Fitting a nanobody to a putative pterin-4-alpha-carbinolamine dehydratase

An aspartate stood out on one beta strand of the target, a putative pterin-4-alpha-carbinolamine dehydratase. Its negative charge lay directly ahead of three hydrophobic residues, two isoleucines and a leucine.

Target sequence: MAKLSEPEILERMATAKGWEREGDMLIRSWQFPSFRRALEFVNQVAAVAEKYDHHPDIILSYRQVRLELSTHSDGGLTPTDFSFASEINVLPTDR

The binder was a nanobody, a single antibody domain of 125 residues with three variable loops, CDR1 to CDR3.

Starting sequence: EVQLVESGGGVVQPGRSLRLSCAASGFTFSSYSMHWVRQAPGKGLEWIGNILNRGRTFYNPSLKSLVTISRDDSTNTLYLQMNSLRAEDTAIYYCARNEFYGNVNIIGPEALAYWGKGTLVTVSS

Co-folded model of the target and the binder:
């Protein structure tokens, strides 16, 4: 898919609950009660990434997981990044 | 079949620099994040840093000014550049791969599944 325009990104951000934009990336962080819980979430994100062949940067710092989404091949945000964010938002993150 | 072989260790004088290499085989090197970890005599494992499959690096804050991690995907080689070495940098240095495919940065050695045998660096005058 092609890189989204600035107006298109603005419109789609309204549906990307919990995600923030930093330049050409969508960013979201989660805090978990333990390293094991955070690692389990990372495993779930990795599985989604493998299934859809779209791989965010995943940063696991102890009990915090930060995801950074972008379509590197297109040099910015694409509809795929927003679809991926929606898939991640439905993962169980019970605290 | 995952094999990681470190090289470049040895005895070096304080204040000098040293470059370690890690030759990787048995997996698609360019698809994985790679890590350096060290263990000083009588100490626990200390995570040095990693380099993601697209080249972004993360470092242990206490070592950030002393080390640089790089990779060459065409030769399946991971590098650790260490500068201004001190006696406290004496350790066995390991390269490691996590068990996760893709761009996973893990702070610390806890989820590192594949390890080399290590290479000894002794900083001594």
């Amino acid at each position: 898919m092609a890189k989204l325009s600035e107006p298109e990104i603005l419109e789609r951000m309204a549906t990307a609950k919990g995600w923030e934009r930093e330049g050409d990336m969508l960013i979201r962080s989660w805090q978990f009660p333990s390293f094991r819980r955070a690692l389990e979430f990372v495993n779930q994100v990795a599985a989604v990434a493998e299934k859809y062949d779209h791989h965010p940067d995943i940063i696991l710092s102890y009990r915090q997981v930060r995801l950074e989404l972008s379509t590197h091949s297109d040099g910015g945000l694409t509809p795929t990044d927003f679809s991926f964010a929606s898939e991640i938002n439905v993962l169980p993150t019970d605290r | 079949e995952v094999q990681l072989v470190e090289s470049g260790g040895g005895v070096v004088q304080p204040g000098r620099s040293l470059r370690l290499s890690c030759a990787a085989s048995g997996f698609t090197f360019s698809s994985y994040s790679m890590h350096w970890v060290r263990q000083a005599p009588g100490k626990g494992l200390e995570w040095i840093g990693n380099i993601l499959n697209r080249g972004r690096t993360f470092y242990n804050p206490s070592l950030k000014s002393l080390v640089t991690i790089s990779r060459d995907d065409s030769t399946n080689t991971l590098y650790l550049q260490m500068n201004s070495l001190r006696a406290e940098d004496t350790a066995i240095y390991y390269c490691a791969r996590n068990e996760f495919y893709g761009n996973v940065n893990i702070i610390g050695p806890e989820a590192l599944a594949y390890w080399g045998k290590g290479t000894l660096v002794t900083v001594s005058s």

Residues were numbered sequentially along each chain, without an antibody scheme, and those of the target are identified as such below. All structures and outcomes were computed rather than measured, so every statement about binding is a prediction from a modeled interface. Each design was made from, and compared with, the best one so far, called the parent.

Design 1 introduced F100Y/N105L into CDR3 and ranked worse than the starting nanobody. The mutations added a hydroxyl to an aromatic ring and replaced an amide with a hydrophobic side chain. Neither nanobody could be placed reliably on the target, so contacts offered no explanation. The starting sequence remained the parent.

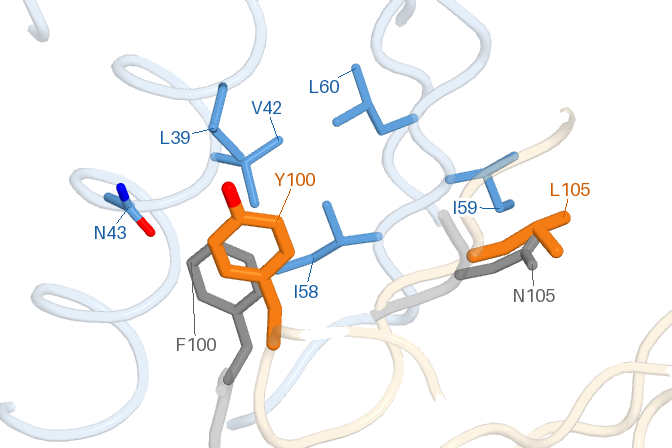
F100Y and N105L, with old side chains in gray, new ones in orange, and target L39, V42, N43, I58, I59 and L60 in blue. These views use one predicted model apiece and draw its polar contacts as dashes; the text counts only contacts that most of the models share.

Design 2, Y101K/N105S/A111G in CDR3, ranked better and became the parent. A defined complex now emerged, in which S105 made backbone hydrogen bonds to the backbone of target I58 and L60 and rested against target I59. Such bonds are typical of one strand pairing with another. G111 only grazed target F35, and K101 had no consistent partner. Although S105 was the most involved of the three, their contributions could not be separated.

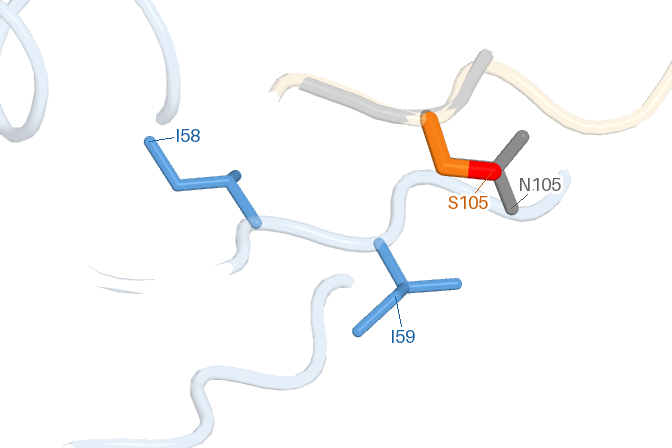
N105S beside target I58 and I59.

Design 3 added V104I/I107S in CDR3, and predicted affinity was much higher. V104 had touched target V42 and I58, whereas I104 touched only the latter. S107 gave up the isoleucine's contact with target S61, kept the backbone pairing with target L60, and added a hydrogen bond to that residue's backbone. A short hydroxyl side chain can reach a neighboring main chain, which may have reinforced the pairing. Elsewhere, F100 exchanged target L39 for target A46, I106 met target F35, and R54 lost a hydrogen bond to the backbone of target H55. Both mutations were carried forward in the new parent.

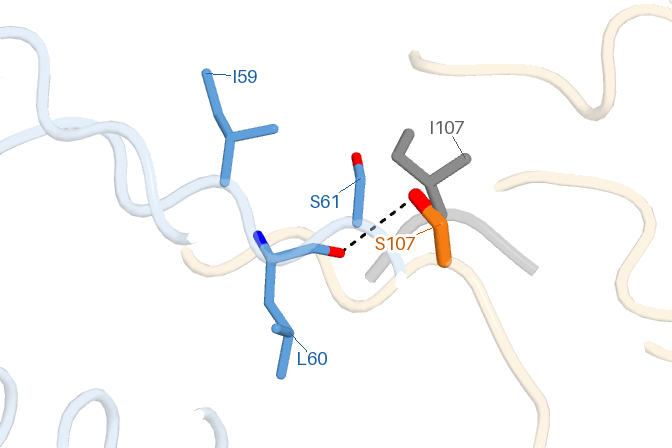
I107S with target I59, L60 and S61.

Design 4, R56F/S105M/G111I, was predicted to be severely damaging. In the parent, R56 of CDR2 formed salt bridges with target D57 and E68, which phenylalanine could not do. The other mutations put bulk into the paired segment and at a glycine lying just against target L39. No reliable complex was obtained, and either lost charge or crowding could have been responsible.

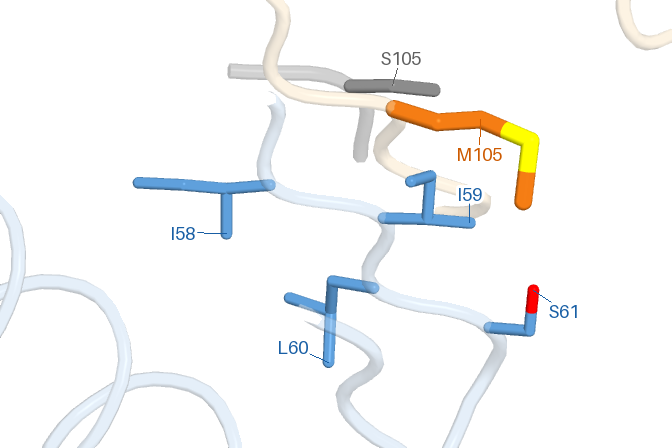
S105M alongside target I58, I59, L60 and S61.

In design 5, S105N/G111A restored two starting residues and was computed to be strongly unfavorable. The contacts did not explain this. N105 kept the backbone bonds to target I58 and L60, and A111 leaned on target L39, while R54 and N103 gained hydrogen bonds to target H72 and D57, respectively. The result nevertheless suggested that at least one of the smaller residues, S105 or G111, mattered.

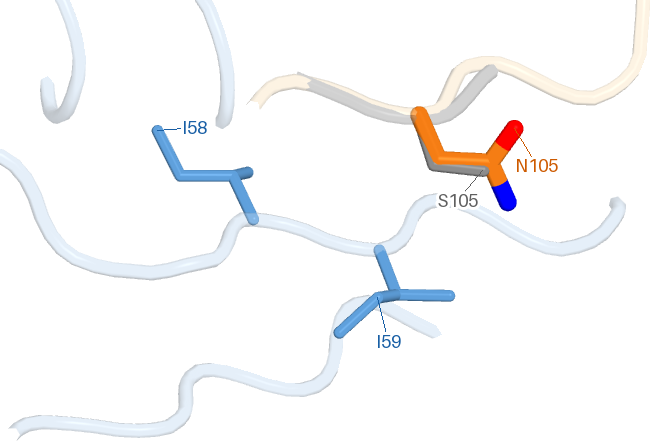
S105N next to target I58 and I59.

Design 6 carried R56Y/F58R/F100L and ranked far worse. It removed the arginine that bridged target D57 and E68, the CDR2 ring that lay on target I59, and the CDR3 ring that met target N43 and A46 on a helix. The model gave no dependable placement. An arginine two positions along evidently did not make up for the combined losses.

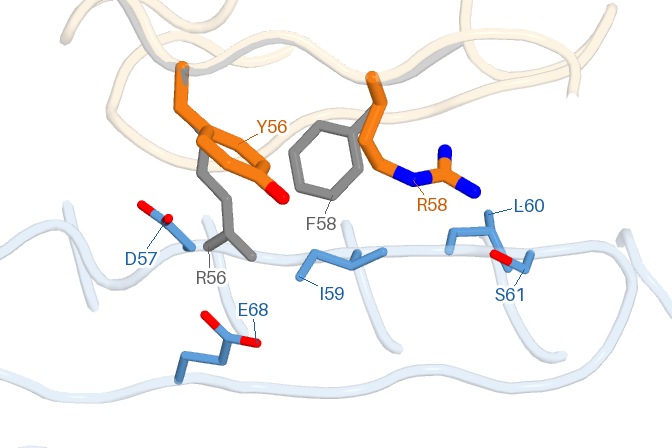
R56Y and F58R laid onto the parent's pose, with target D57, I59, L60, S61 and E68.

With L52M/K101N/I104L, design 7 had lower predicted affinity. M52 in CDR2 still touched target D57, and L104 still touched target I58. Position 101 left target E50 for contact and a backbone hydrogen bond with target H55, and N103 gained a hydrogen bond to target D57. Losing a positive charge near a glutamate, or changing the branching at 104, may have outweighed these gains.

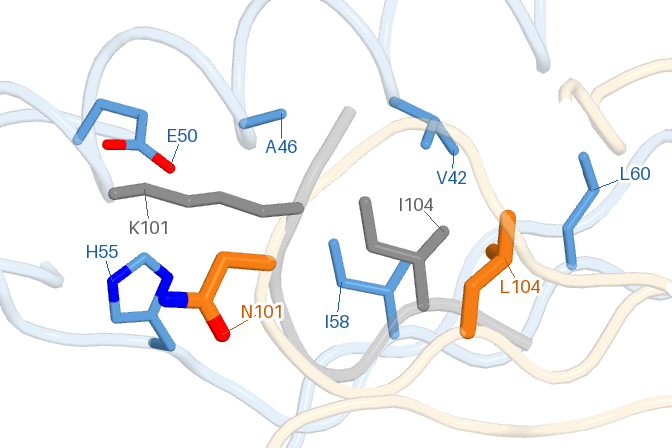
I104L and K101N among target V42, A46, E50, H55, I58 and L60.

Design 8, L52K/I106V, was computed to be highly unfavorable. L52 had rested on target D57, and I106 on target F35 and L60. Lysine beside an aspartate might seem complementary, but no trustworthy complex resulted. The lysine may have crowded a loop that already held two arginines, or the shorter valine may have covered the hydrophobic pair less well.

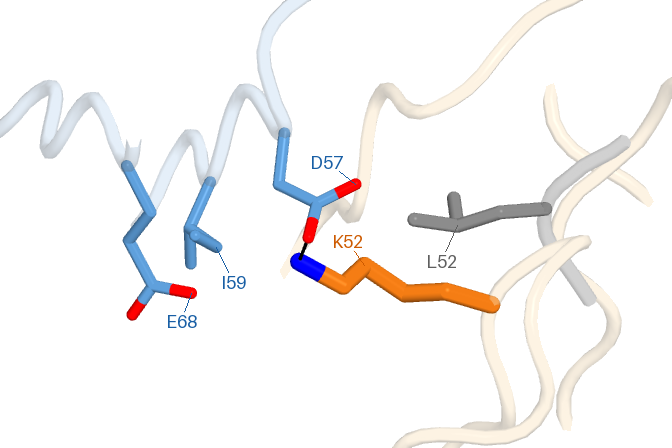
L52K near target D57, I59 and E68.

The mutations of design 9, S105L/S107Q, were predicted to be very damaging. The two serines had paired with the target strand at I58 and L60, and without them the nanobody's position became uncertain. Backbone bonds do not require a particular side chain, but they do require close approach, which the longer residues may have hindered.

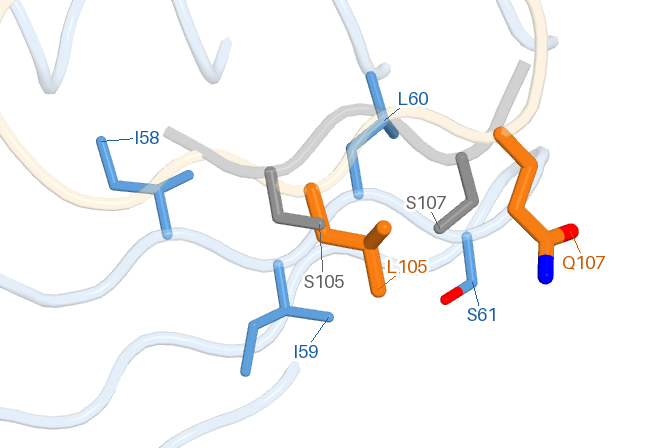
S105L and S107Q with target I58, I59, L60 and S61.

Design 10 made the substitutions R56K/E110D and ranked far worse. Both preserved charge, yet the complex was no longer well defined. Lysine lacks the broad guanidinium group with which R56 could engage both target D57 and E68, and aspartate is one carbon shorter than the E110 side chain that lay against target F35. Shape or reach therefore seemed to matter at one or both positions.

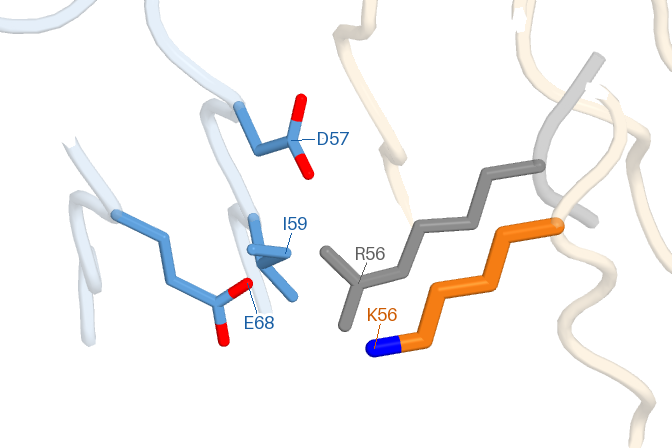
R56K with target D57, I59 and E68.

For design 11, F58L/I104V, predicted affinity was much lower. F58 and I104 had covered the neighboring target residues I59 and I58, respectively. The replacements were still hydrophobic but smaller, and no reliable arrangement was found. Trimming both plausibly left too little packing around the strand.

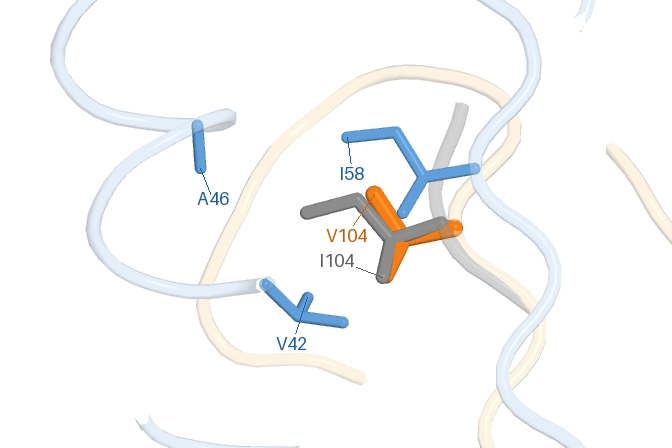
I104V beside target V42, A46 and I58.

Design 12 combined I104V/S107F and was computed to be strongly unfavorable. V104 retained contact with target I58, and R54 gained a hydrogen bond to target H72. F107 behaved like the original isoleucine, pairing with target L60 and touching target S61, but lacking serine's extra hydrogen bond. This roughly reversed design 3 and supported the value of I104 and S107 together, without separating them.

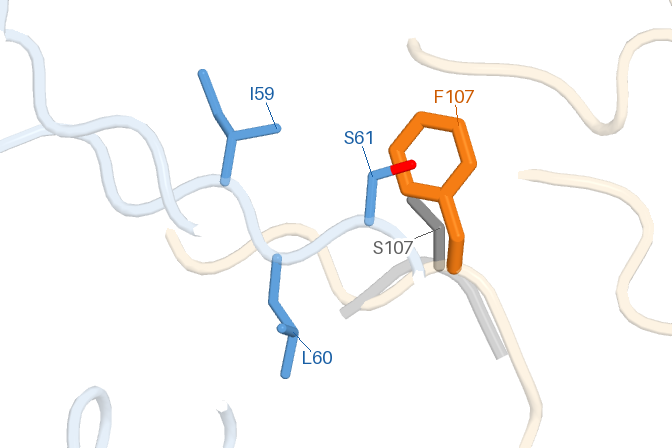
S107F alongside target I59, L60 and S61.

Design 13, N53T/K101Y, ranked worse. Position 53 in CDR2 made no lasting contact before or after. Y101 kept the lysine's contact with target E50, added a backbone hydrogen bond to it and reached target H55, while N103 gained a hydrogen bond to target D57. As in design 7, added contacts did not bring a better result, perhaps because the positive charge at 101 was gone.

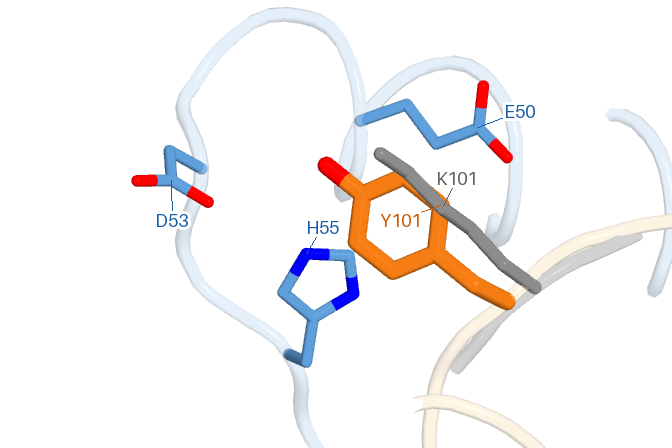
K101Y near target E50, D53 and H55.

In design 14, N103D/I106L was predicted to be severely damaging. N103 had lain against target D57 while pairing its backbone with target I58, so an aspartate there probably brought like charges together. Leucine also changed the shape of the side chain that had fitted target F35 and L60. Without a credible complex, neither explanation could be confirmed.

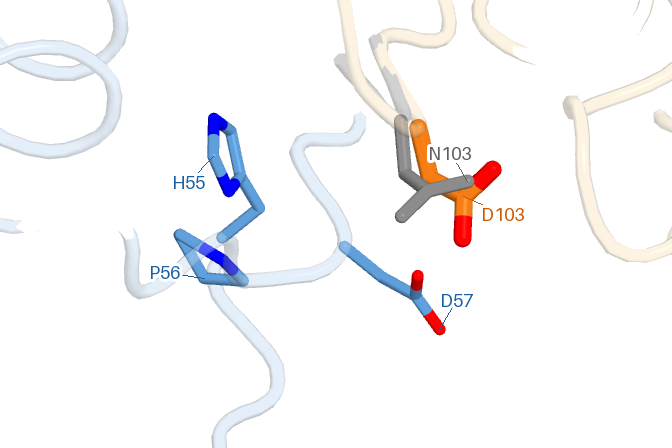
N103D with target H55, P56 and D57.

Design 15 introduced N103I/E110Y, and predicted affinity fell sharply. A branched hydrocarbon replaced the amide beside target D57, and a bulky ring replaced the glutamate on target F35. The nanobody could not be positioned with confidence. Together with design 14, this was consistent with a preference for a neutral polar residue at 103, although each design carried a second mutation.

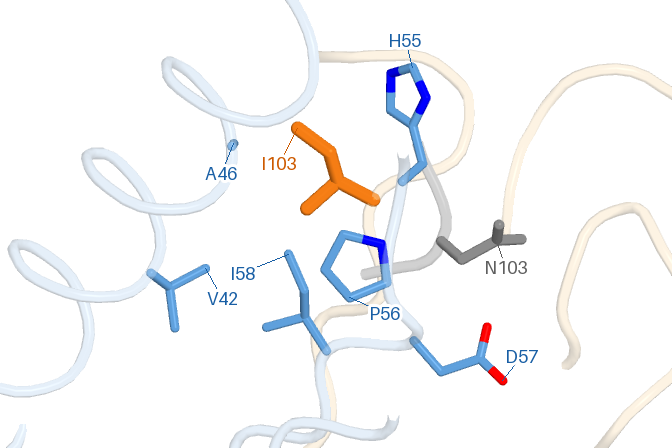
N103I among target V42, A46, H55, P56, D57 and I58.

Design 16, N98I/G108H in CDR3, was predicted to be advantageous and replaced design 3 as the parent. G108 had made no stable contact, whereas H108 lay against target F35, an aromatic surface well suited to another ring. E110 gained a salt bridge with target R36, and R54 a hydrogen bond to target H72, though the latter had also appeared in poorer designs. Position 98 had no consistent target partner in either form, so any contribution from it was presumably indirect.

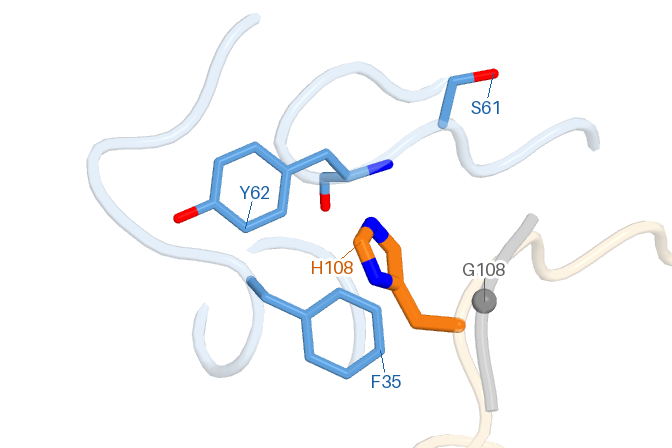
G108H beside target F35, S61 and Y62.

Design 17 carried S107L/E110D and ranked far worse than this parent. Leucine had no hydroxyl to offer the backbone of target L60. The shorter aspartate may have been unable both to lie on target F35 and to reach target R36, as E110 had done. No dependable complex was modeled.

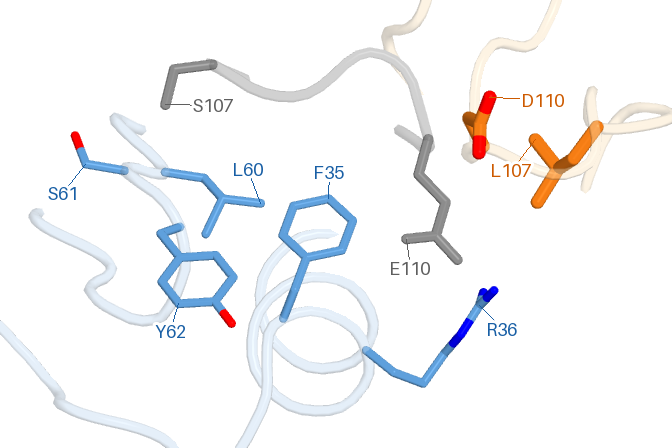
S107L and E110D laid onto the parent's pose, with target F35, R36, L60, S61 and Y62.

Design 18, R54K/I104V/G111L, was computed to be highly unfavorable. R54 had combined a salt bridge to target D57 with packing and a hydrogen bond at target H72, a double role that lysine would probably fill less well. Valine shortened the side chain on target I58, and leucine added bulk where glycine had just brushed target F35 and L39. The placement became unreliable, and no single mutation could be blamed.

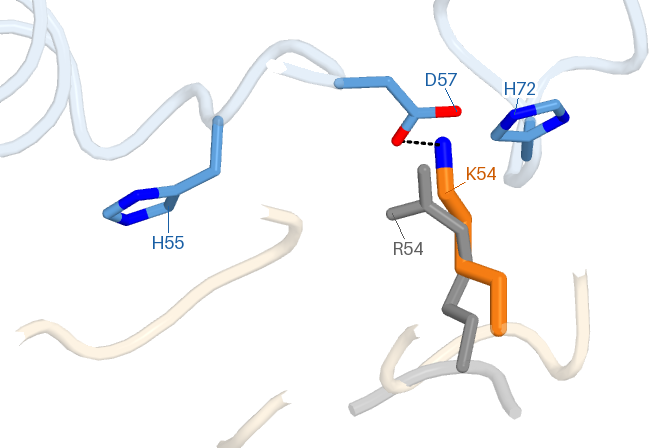
R54K with target H55, D57 and H72.

The best design overall was design 16, which carried N98I/Y101K/V104I/N105S/I107S/G108H/A111G. It ranked far better than the start, and its interface was predicted with moderate confidence.

Final sequence: EVQLVESGGGVVQPGRSLRLSCAASGFTFSSYSMHWVRQAPGKGLEWIGNILNRGRTFYNPSLKSLVTISRDDSTNTLYLQMNSLRAEDTAIYYCARIEFKGNISISHPEGLAYWGKGTLVTVSS

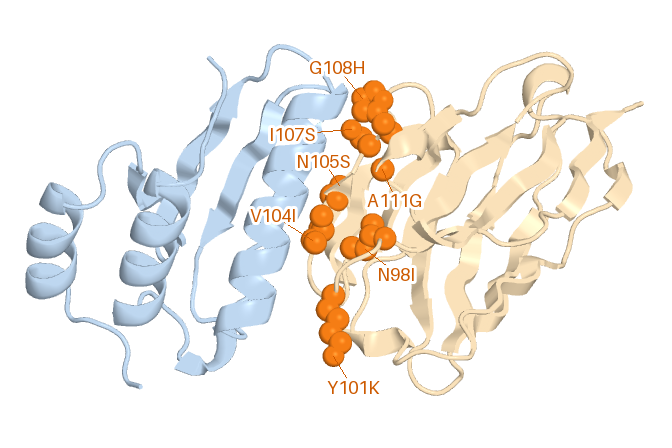
The whole final complex, with the target in pale blue, the binder in pale orange, and side chains that differ from the start as orange spheres.

The predictions favored a binder that ran CDR3 along the target strand, with the backbones of residues 103, 105 and 107 bonded to target I58 and L60. Polar and hydrophobic side chains alternated in this segment: a neutral asparagine at 103, small serines at 105 and 107, isoleucine at 104 against target I58, and isoleucine at 106 against target F35 and L60. Rings flanked it, with F58 on target I59, F100 on target N43 and A46, and H108 on target F35. Long charged side chains completed the interface, with arginines at 54 and 56 on target D57, the latter also reaching target E68, and glutamate at 110 meeting target R36.

The predictions disfavored larger residues at 105, 107 and 111, smaller or reshaped hydrophobic residues at 58, 104 and 106, an acidic or hydrophobic residue at 103, and loss of the lysine at 101. Designs that exchanged the interface arginines for lysine, or E110 for aspartate, also fared poorly despite keeping their charge. Because every design changed several residues, these preferences were inferred from combinations, and were best supported where different designs pointed the same way.